Side-chain replacements in a nanobody against a Thermus LexA-domain protein

The target is a LexA repressor DNA-binding domain-containing protein from Thermus.

Target sequence: MTLSFLASLTAKRQETLKAFLVFLAREGRFPTGQELARTMGINPDSVWYRLRALSREGLVSRKGGVYTLTEKGLATVQALGSSVWKDDEEVQKALRLLGYGGAAEDKR

Starting nanobody, numbered sequentially along the chain: QVQLVESGGALVQPGGSLRLSCAASGFVSLTLSMRWYRQAPGKEREWVAGILIFLGKTSYEDSVEGRFTISRDDARNTVYLQMNSLKPEDTAVYYCTKLALIEGGTRIKRYWGQGTQVTVSS

Folding the sequences together gives this model.
């Protein structure tokens, strides 16, 4: 993962990746396209364009009716969380719930 | 089925060192993060250290920073906790946890080990 690649991500792609991270942390699973659109507050036609762009970059993949982050996508959101999104409270909460950094309580 | 097994817990003198291991067995598609927790008698379980798998970034609870080091051996699917300058207050059962992708990468699940006892005699 290079700084050049992270700098190349548009605001719309970053917002869409952020929605994936937040949904995953909240729900414990990846979203459908409709769920992602609802999470972002945009219409489904707009989210299709977003998903197509992320898929072409190798960040997102469709599996069984849901859209997942690929290994590259997971690495990208982690890198953004440590840099561009370091002061974004929602993102930092999501990262903590996913086990990154300080204590979110883990239940058995 | 994934299982986590901690090892390396022992009785040591204050100022001593131990290395804990957390080995994962069974098939696991993708690990997102790993953490160490500890629980002393009569106290709530507390977070000790964590590692972000893709970035390799580590983080520590304040009282162990500088003394404990978390590391990973990807080839052996094992995470370590090197504990130096041990103190009686480090006495606890130490647990590792793993957050992983399951069901073809569509869901996440957290796994816990059974724990390993560390005792630092005063």
């Amino acid at each position: 993962m290079t700084l050049s690649f992270l700098a190349s991500l548009t605001a719309k792609r970053q917002e869409t990746l952020k929605a994936f991270l937040v949904f995953l942390a909240r729900e414990g699973r990846f979203p459908t396209g409709q769920e992602l659109a609802r999470t972002m507050g945009i219409n489904p036609d707009s989210v299709w364009y977003r998903l197509r762009a992320l898929s072409r970059e190798g960040l997102v993949s469709r599996k069984g009716g849901v859209y997942t982050l690929t290994e590259k996508g997971l690495a990208t959101v982690q890198a953004l969380g440590s840099s561009v999104w370091k002061d974004d409270e929602e993102v930092q909460k999501a990262l903590r719930l996913l086990g990154y950094g300080g204590a979110a309580e883990d239940k058995r | 089925q994934v299982q986590l097994v901690e090892s390396g817990g022992a009785l040591v003198q204050p100022g001593g060192s131990l290395r804990l291991s957390c080995a994962a067995s069974g098939f696991v598609s993708l690990t997102l993060s790993m953490r160490w927790y500890r629980q002393a008698p009569g106290k709530e379980r507390e977070w000790v250290a964590g590692i972000l798998i893709f970035l390799g970034k580590t983080s520590y609870e304040d009282s162990v920073e500088g003394r404990f080091t978390i590391s990973r051996d990807d080839a052996r699917n094992t995470v370590y906790l090197q504990m130096n300058s041990l103190k009686p207050e480090d006495t606890a059962v130490y647990y590792c946890t793993k957050l992983a992708l399951i069901e073809g990468g569509t869901r996440i699940k957290r796994y816990w080990g059974q724990g390993t006892q560390v005792t630092v005699s005063s």

Every structure and every effect on binding described here is computed rather than measured.

In round 1, adding L99V to the binder is predicted to make binding no different. Leucine and the shorter valine both rest against target Leu98 from this CDR3 position, so either seems large enough to maintain the hydrophobic contact. Leu99 stays.

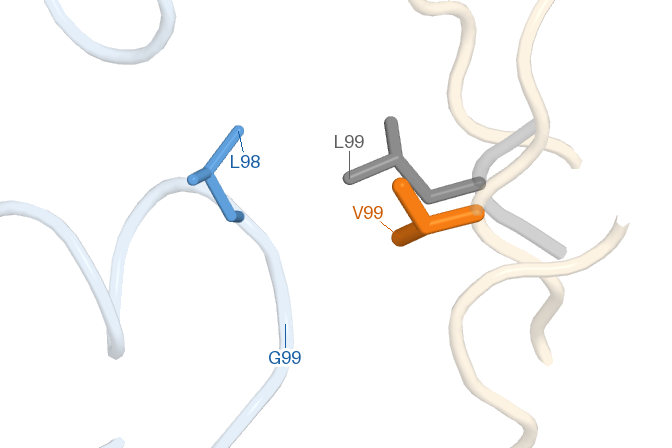
L99V beside target Leu98 and Gly99, with the old side chain gray, the new one orange and target residues blue. Only one of the repeated predictions is pictured each time, with dashes for its possible hydrogen bonds; the text goes by what most predictions agree on, which may be fewer bonds.

In the R35L variant of round 2, predicted recognition of the target is poorer than in the starting design. Arg35 in CDR1 hydrogen-bonds to the backbone of target Arg96 and Gly99 and forms a salt bridge with target Asp106. Leucine can do neither, which may explain why the variant has no reliable modelled position on the target. Arg35 stays.

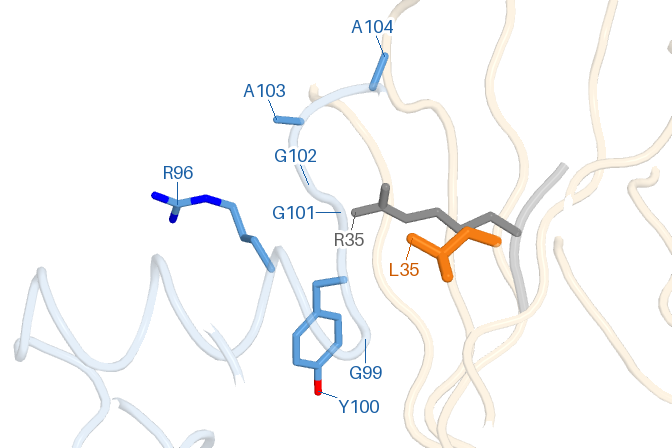
R35L near target Arg96 and the Gly99 to Ala104 loop.

Swapped into the starting design in round 3, L52F and R107F boost predicted binding. In CDR2, Phe52 keeps leucine's contact with target Tyr100 and also reaches Gln78. In CDR3, Phe107 lies against target Arg29 as arginine did, without bringing two positive charges together. Either effect could account for the gain, and both replacements are carried forward.

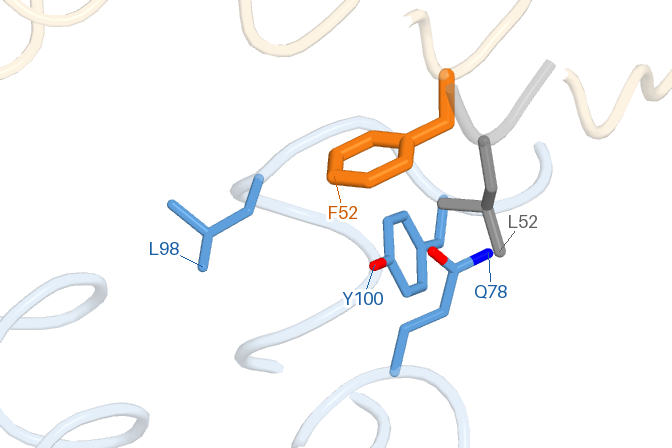
L52F with target Gln78, Leu98 and Tyr100.

In round 4, computed binding strength for the variant with L30H and R35Q seems lower than for the best design so far. In CDR1, His30 loses leucine's contact with target Glu71, while Gln35 still touches target Gly99 but gives up the hydrogen bond to the Arg96 backbone. The two losses cannot be weighed separately, and neither replacement is kept.

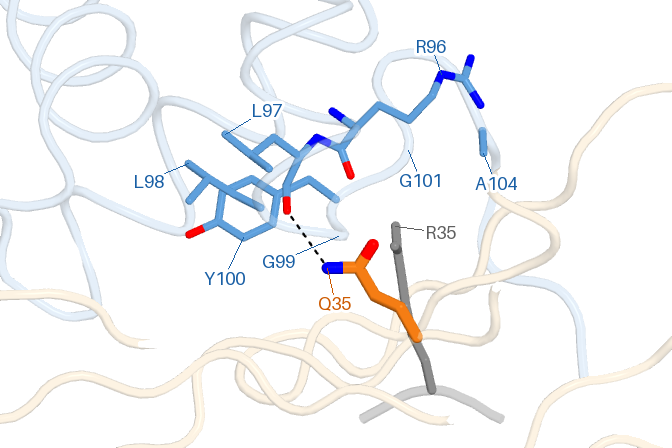
R35Q near target Arg96, Leu98 and Gly99.

In round 5, the modelled complex between the target and the binder bearing F54W is likely no different in strength from that of the best design so far. Phe54 in CDR2 touches Glu71 and Ala75 on a target helix, whereas tryptophan touches Leu74 and Ala75. The larger ring appears to trade one contact for another, and Phe54 stays.

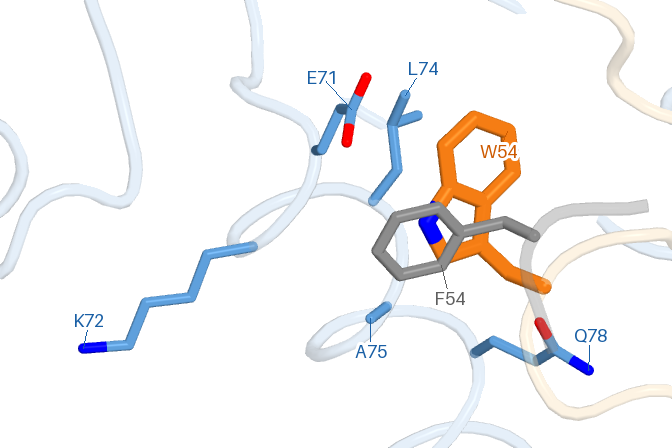
F54W against target Glu71, Leu74, Ala75 and Gln78.

Relative to the best design so far, S59D and I108E in round 6 are predicted to strongly disfavor complex formation. Ser59 in CDR2 sits against target Gly101, and Ile108 in CDR3 covers target Leu24 and Gly28. The variant cannot be placed with confidence, plausibly because burying a negative charge at either site is costly. Both replacements are dropped.

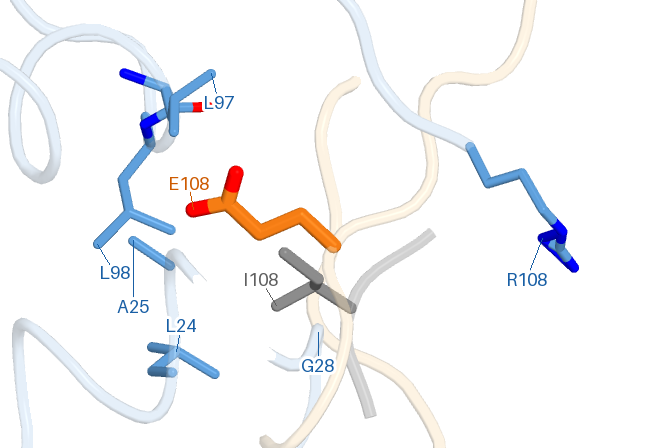
I108E, overlaid on the earlier design's pose, near target Leu24, Gly28 and Leu98.

In round 7, adding T106M and I108Q is expected to make binding much weaker. Binder Thr106 and Ile108 form main-chain hydrogen bonds with target Phe30 and Gly28, and also touch Val66 and Leu24, respectively. No dependable arrangement emerges for the variant. A long methionine or a polar glutamine could unsettle this stretch of CDR3, and neither is kept.

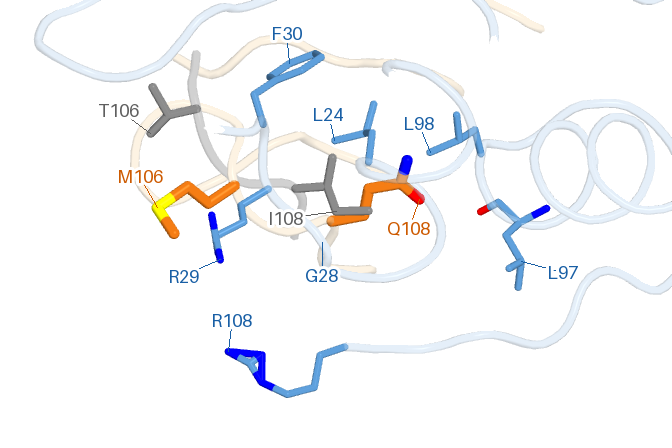
T106M and I108Q, overlaid on the earlier design's pose, near target Leu24, Gly28 and Phe30.

In the round 8 variant, with F54I and I108L, predicted recognition improves over the best design so far. Binder Ile54 meets target Leu74 and Ala75 in place of Glu71 and Ala75. Binder Leu108 preserves isoleucine's contacts and main-chain hydrogen bond while also reaching target Leu98. Better hydrophobic fit at either site could be responsible, and both replacements are carried forward.

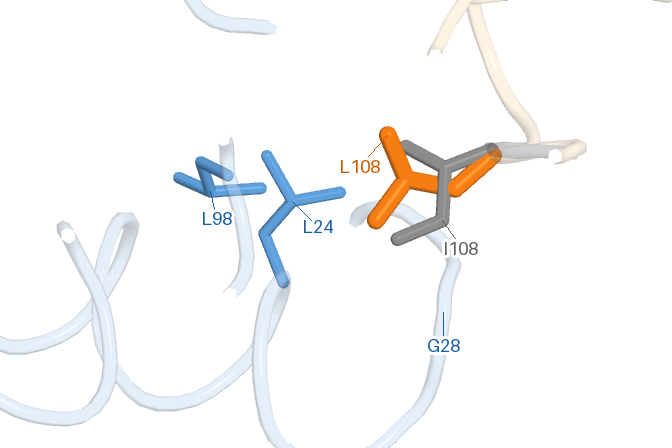
I108L among target Leu24, Gly28 and Leu98.

Swapped into the best design so far in round 9, T106P severely impairs predicted binding. Binder Thr106 pairs its backbone with that of target Phe30. Proline has no amide hydrogen and restricts backbone shape, so it probably disrupts this pairing, although the variant's placement is too uncertain to show it. Thr106 stays.

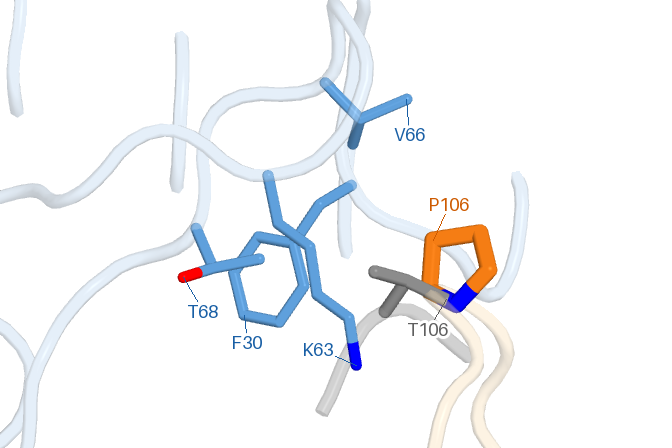
T106P near target Phe30, Lys63, Val66 and Thr68.

In round 10, computed binding strength for the G105Y variant seems far lower than for the best design so far. Gly105 in CDR3 only grazes target Phe30 and Thr68. Tyrosine reaches target Lys63, but binder Ser33 loses its hydrogen bond to target Leu98, and binder Arg35 and Tyr37 lose their polar links to target Asp106. The added bulk may shift the whole nanobody, and Gly105 stays.

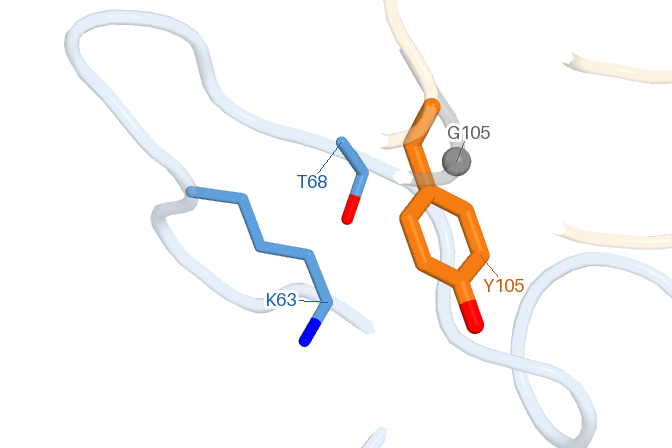
G105Y beside target Lys63 and Thr68.

In round 11, the modelled complex with the binder bearing F107R is likely about as tight as with the best design so far. Both side chains lie against target Arg29. Since restoring arginine has no clear cost, L52F probably supplied most of the gain in round 3. Phe107 stays.

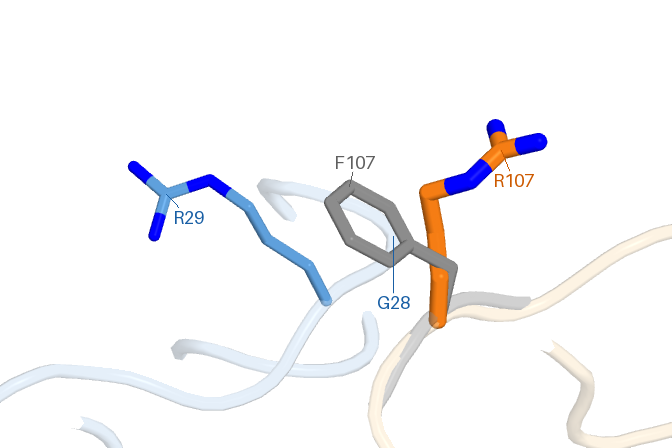
F107R beside target Gly28 and Arg29.

Relative to the best design so far, L32Y and G104Y in round 12 are predicted to sharply disfavor complex formation. Leu32 in CDR1 lightly brushes target Leu74 and Leu98, and Gly104 in CDR3 just reaches target Lys63. The variant finds no convincing fit. Either tyrosine may be too bulky, or the loop may need glycine's flexibility. Both replacements are dropped.

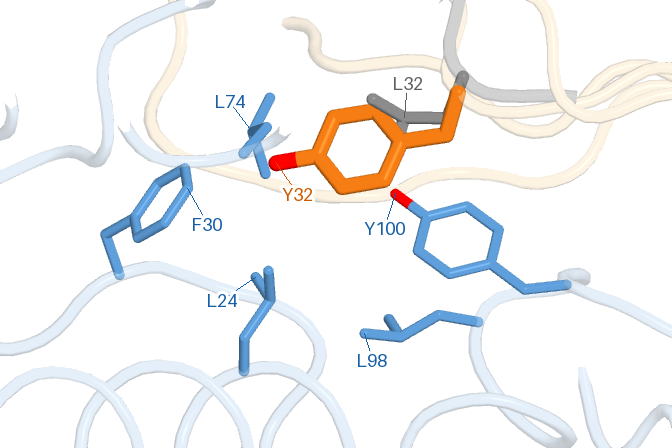
L32Y among target Leu24, Phe30, Leu74, Leu98 and Tyr100.

In round 13, adding K57R should leave predicted binding about the same. Lys57 in CDR2 leans on target Tyr100, and arginine adds hydrogen bonds to that residue and to target Ser82. However, binder Arg35 and Arg110 lose their salt bridges to target Asp106, which may cancel the benefit. Lys57 stays.

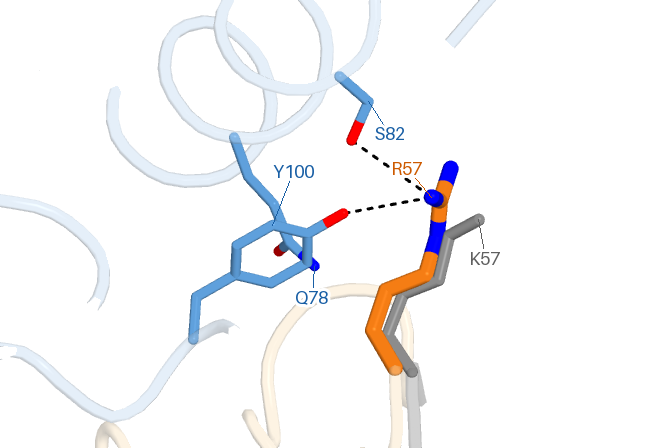
K57R with target Gln78, Ser82 and Tyr100.

In the T106I variant of round 14, predicted recognition is improved over the best design so far. Isoleucine retains the main-chain hydrogen bond to target Phe30 and the contact with Val66, and adds contact with Lys63. Like threonine, it branches at the beta carbon, so it probably preserves the backbone shape while offering more nonpolar surface. The replacement is carried forward.

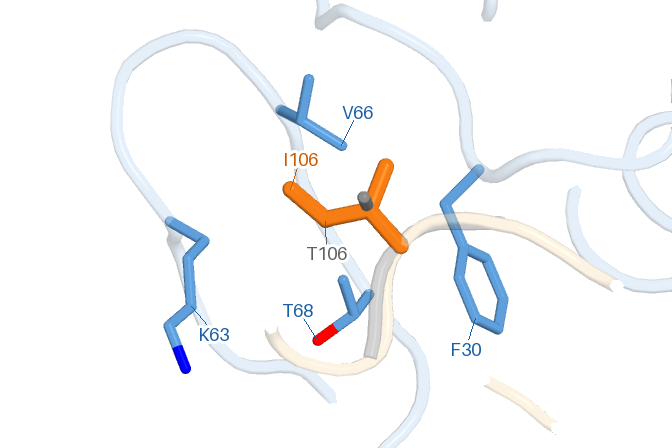
T106I with target Phe30, Lys63, Val66 and Thr68.

Swapped into the best design so far in round 15, L99K does not appreciably alter predicted binding. Lysine still touches target Leu98, and adds a hydrogen bond to the Leu97 backbone and a salt bridge with Glu105. Meanwhile, binder Phe52 loses contact with target Gly99, as does binder Leu108 with target Leu24. Gains and losses appear to balance, and Leu99 stays.

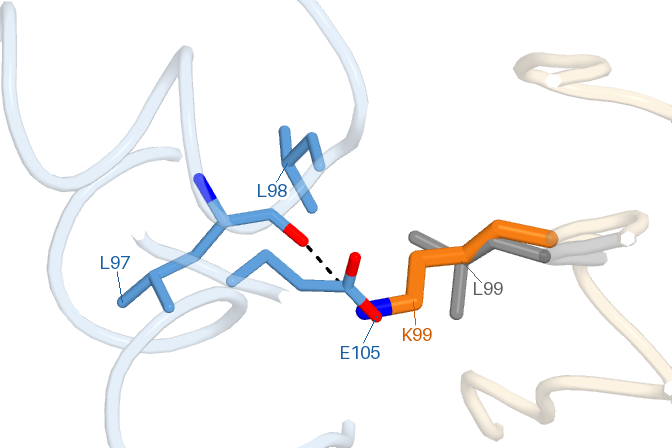
L99K near target Leu97, Leu98 and Glu105.

In round 16, computed binding strength for the F52Q variant seems level with the best design so far. Binder Phe52 spans target Gln78, Leu98, Gly99 and Tyr100. Glutamine keeps the Tyr100 contact and hydrogen-bonds to Gln78, which may make up for the reduced packing. Phe52 stays.

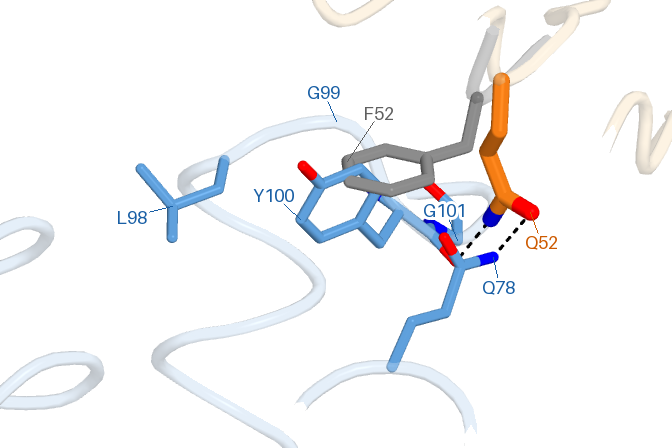
F52Q with target Gln78 and Leu98 through Gly101.

In round 17, the modelled complex with the binder bearing S33Y is likely looser than with the best design so far. Ser33 in CDR1 hydrogen-bonds to the backbone of target Leu98. Tyrosine bonds to target Asp106 instead, while binder Arg35 loses its bond to target Arg96 and binder Phe52 and Lys57 lose some packing. The large ring may push its neighbors off the target, and Ser33 stays.

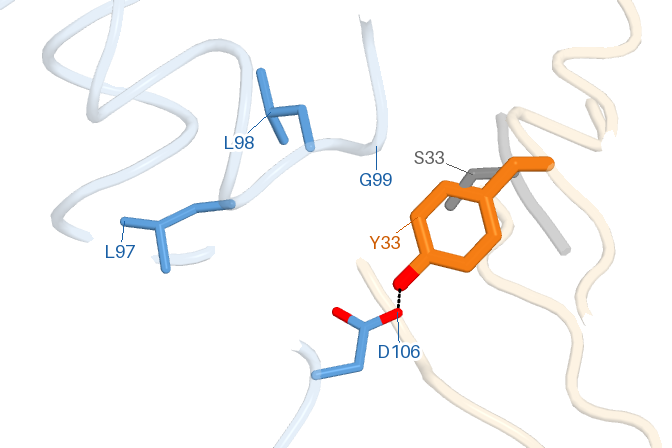
S33Y near target Leu97, Leu98, Gly99 and Asp106.

The best design overall carries L52F, F54I, T106I, R107F and I108L, and is predicted to bind far better than the starting nanobody.

Final sequence: QVQLVESGGALVQPGGSLRLSCAASGFVSLTLSMRWYRQAPGKEREWVAGIFIILGKTSYEDSVEGRFTISRDDARNTVYLQMNSLKPEDTAVYYCTKLALIEGGIFLKRYWGQGTQVTVSS

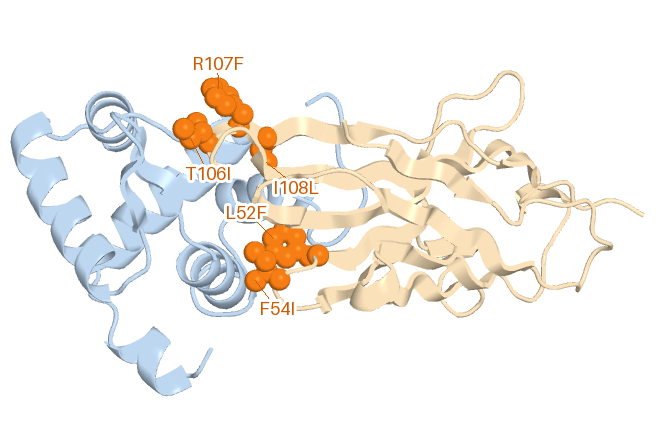
The final complex, with the target pale blue, the binder pale orange and side chains that differ from the start as orange spheres.

The predictions favor a binder whose CDR3 backbone pairs with target Gly28 and Phe30, supported by branched hydrophobic side chains. Isoleucine at binder position 106, against target Lys63 and Val66, is the only replacement shown to help on its own. Leucine at 108 suits target Leu24 and Leu98, and isoleucine at 54 suits target Leu74 and Ala75, though these two share the credit for one gain. Binder position 52 seems to need a side chain that reaches both target Gln78 and Tyr100, as phenylalanine and glutamine do.

The predictions also favor keeping the binder's small Ser33 and charged Arg35, which bond to the target backbone at Leu98 and Arg96, with Arg35 joining binder Tyr37 and Arg110 around target Asp106. Binder positions 57, 99 and 107 tolerate the alternatives tried. The replacements to avoid are proline at 106, leucine at 35 and tyrosine at 33 or 105. Polar side chains at 108 and tyrosine at 32 or 104 also look unfavorable, although that evidence comes only from paired replacements.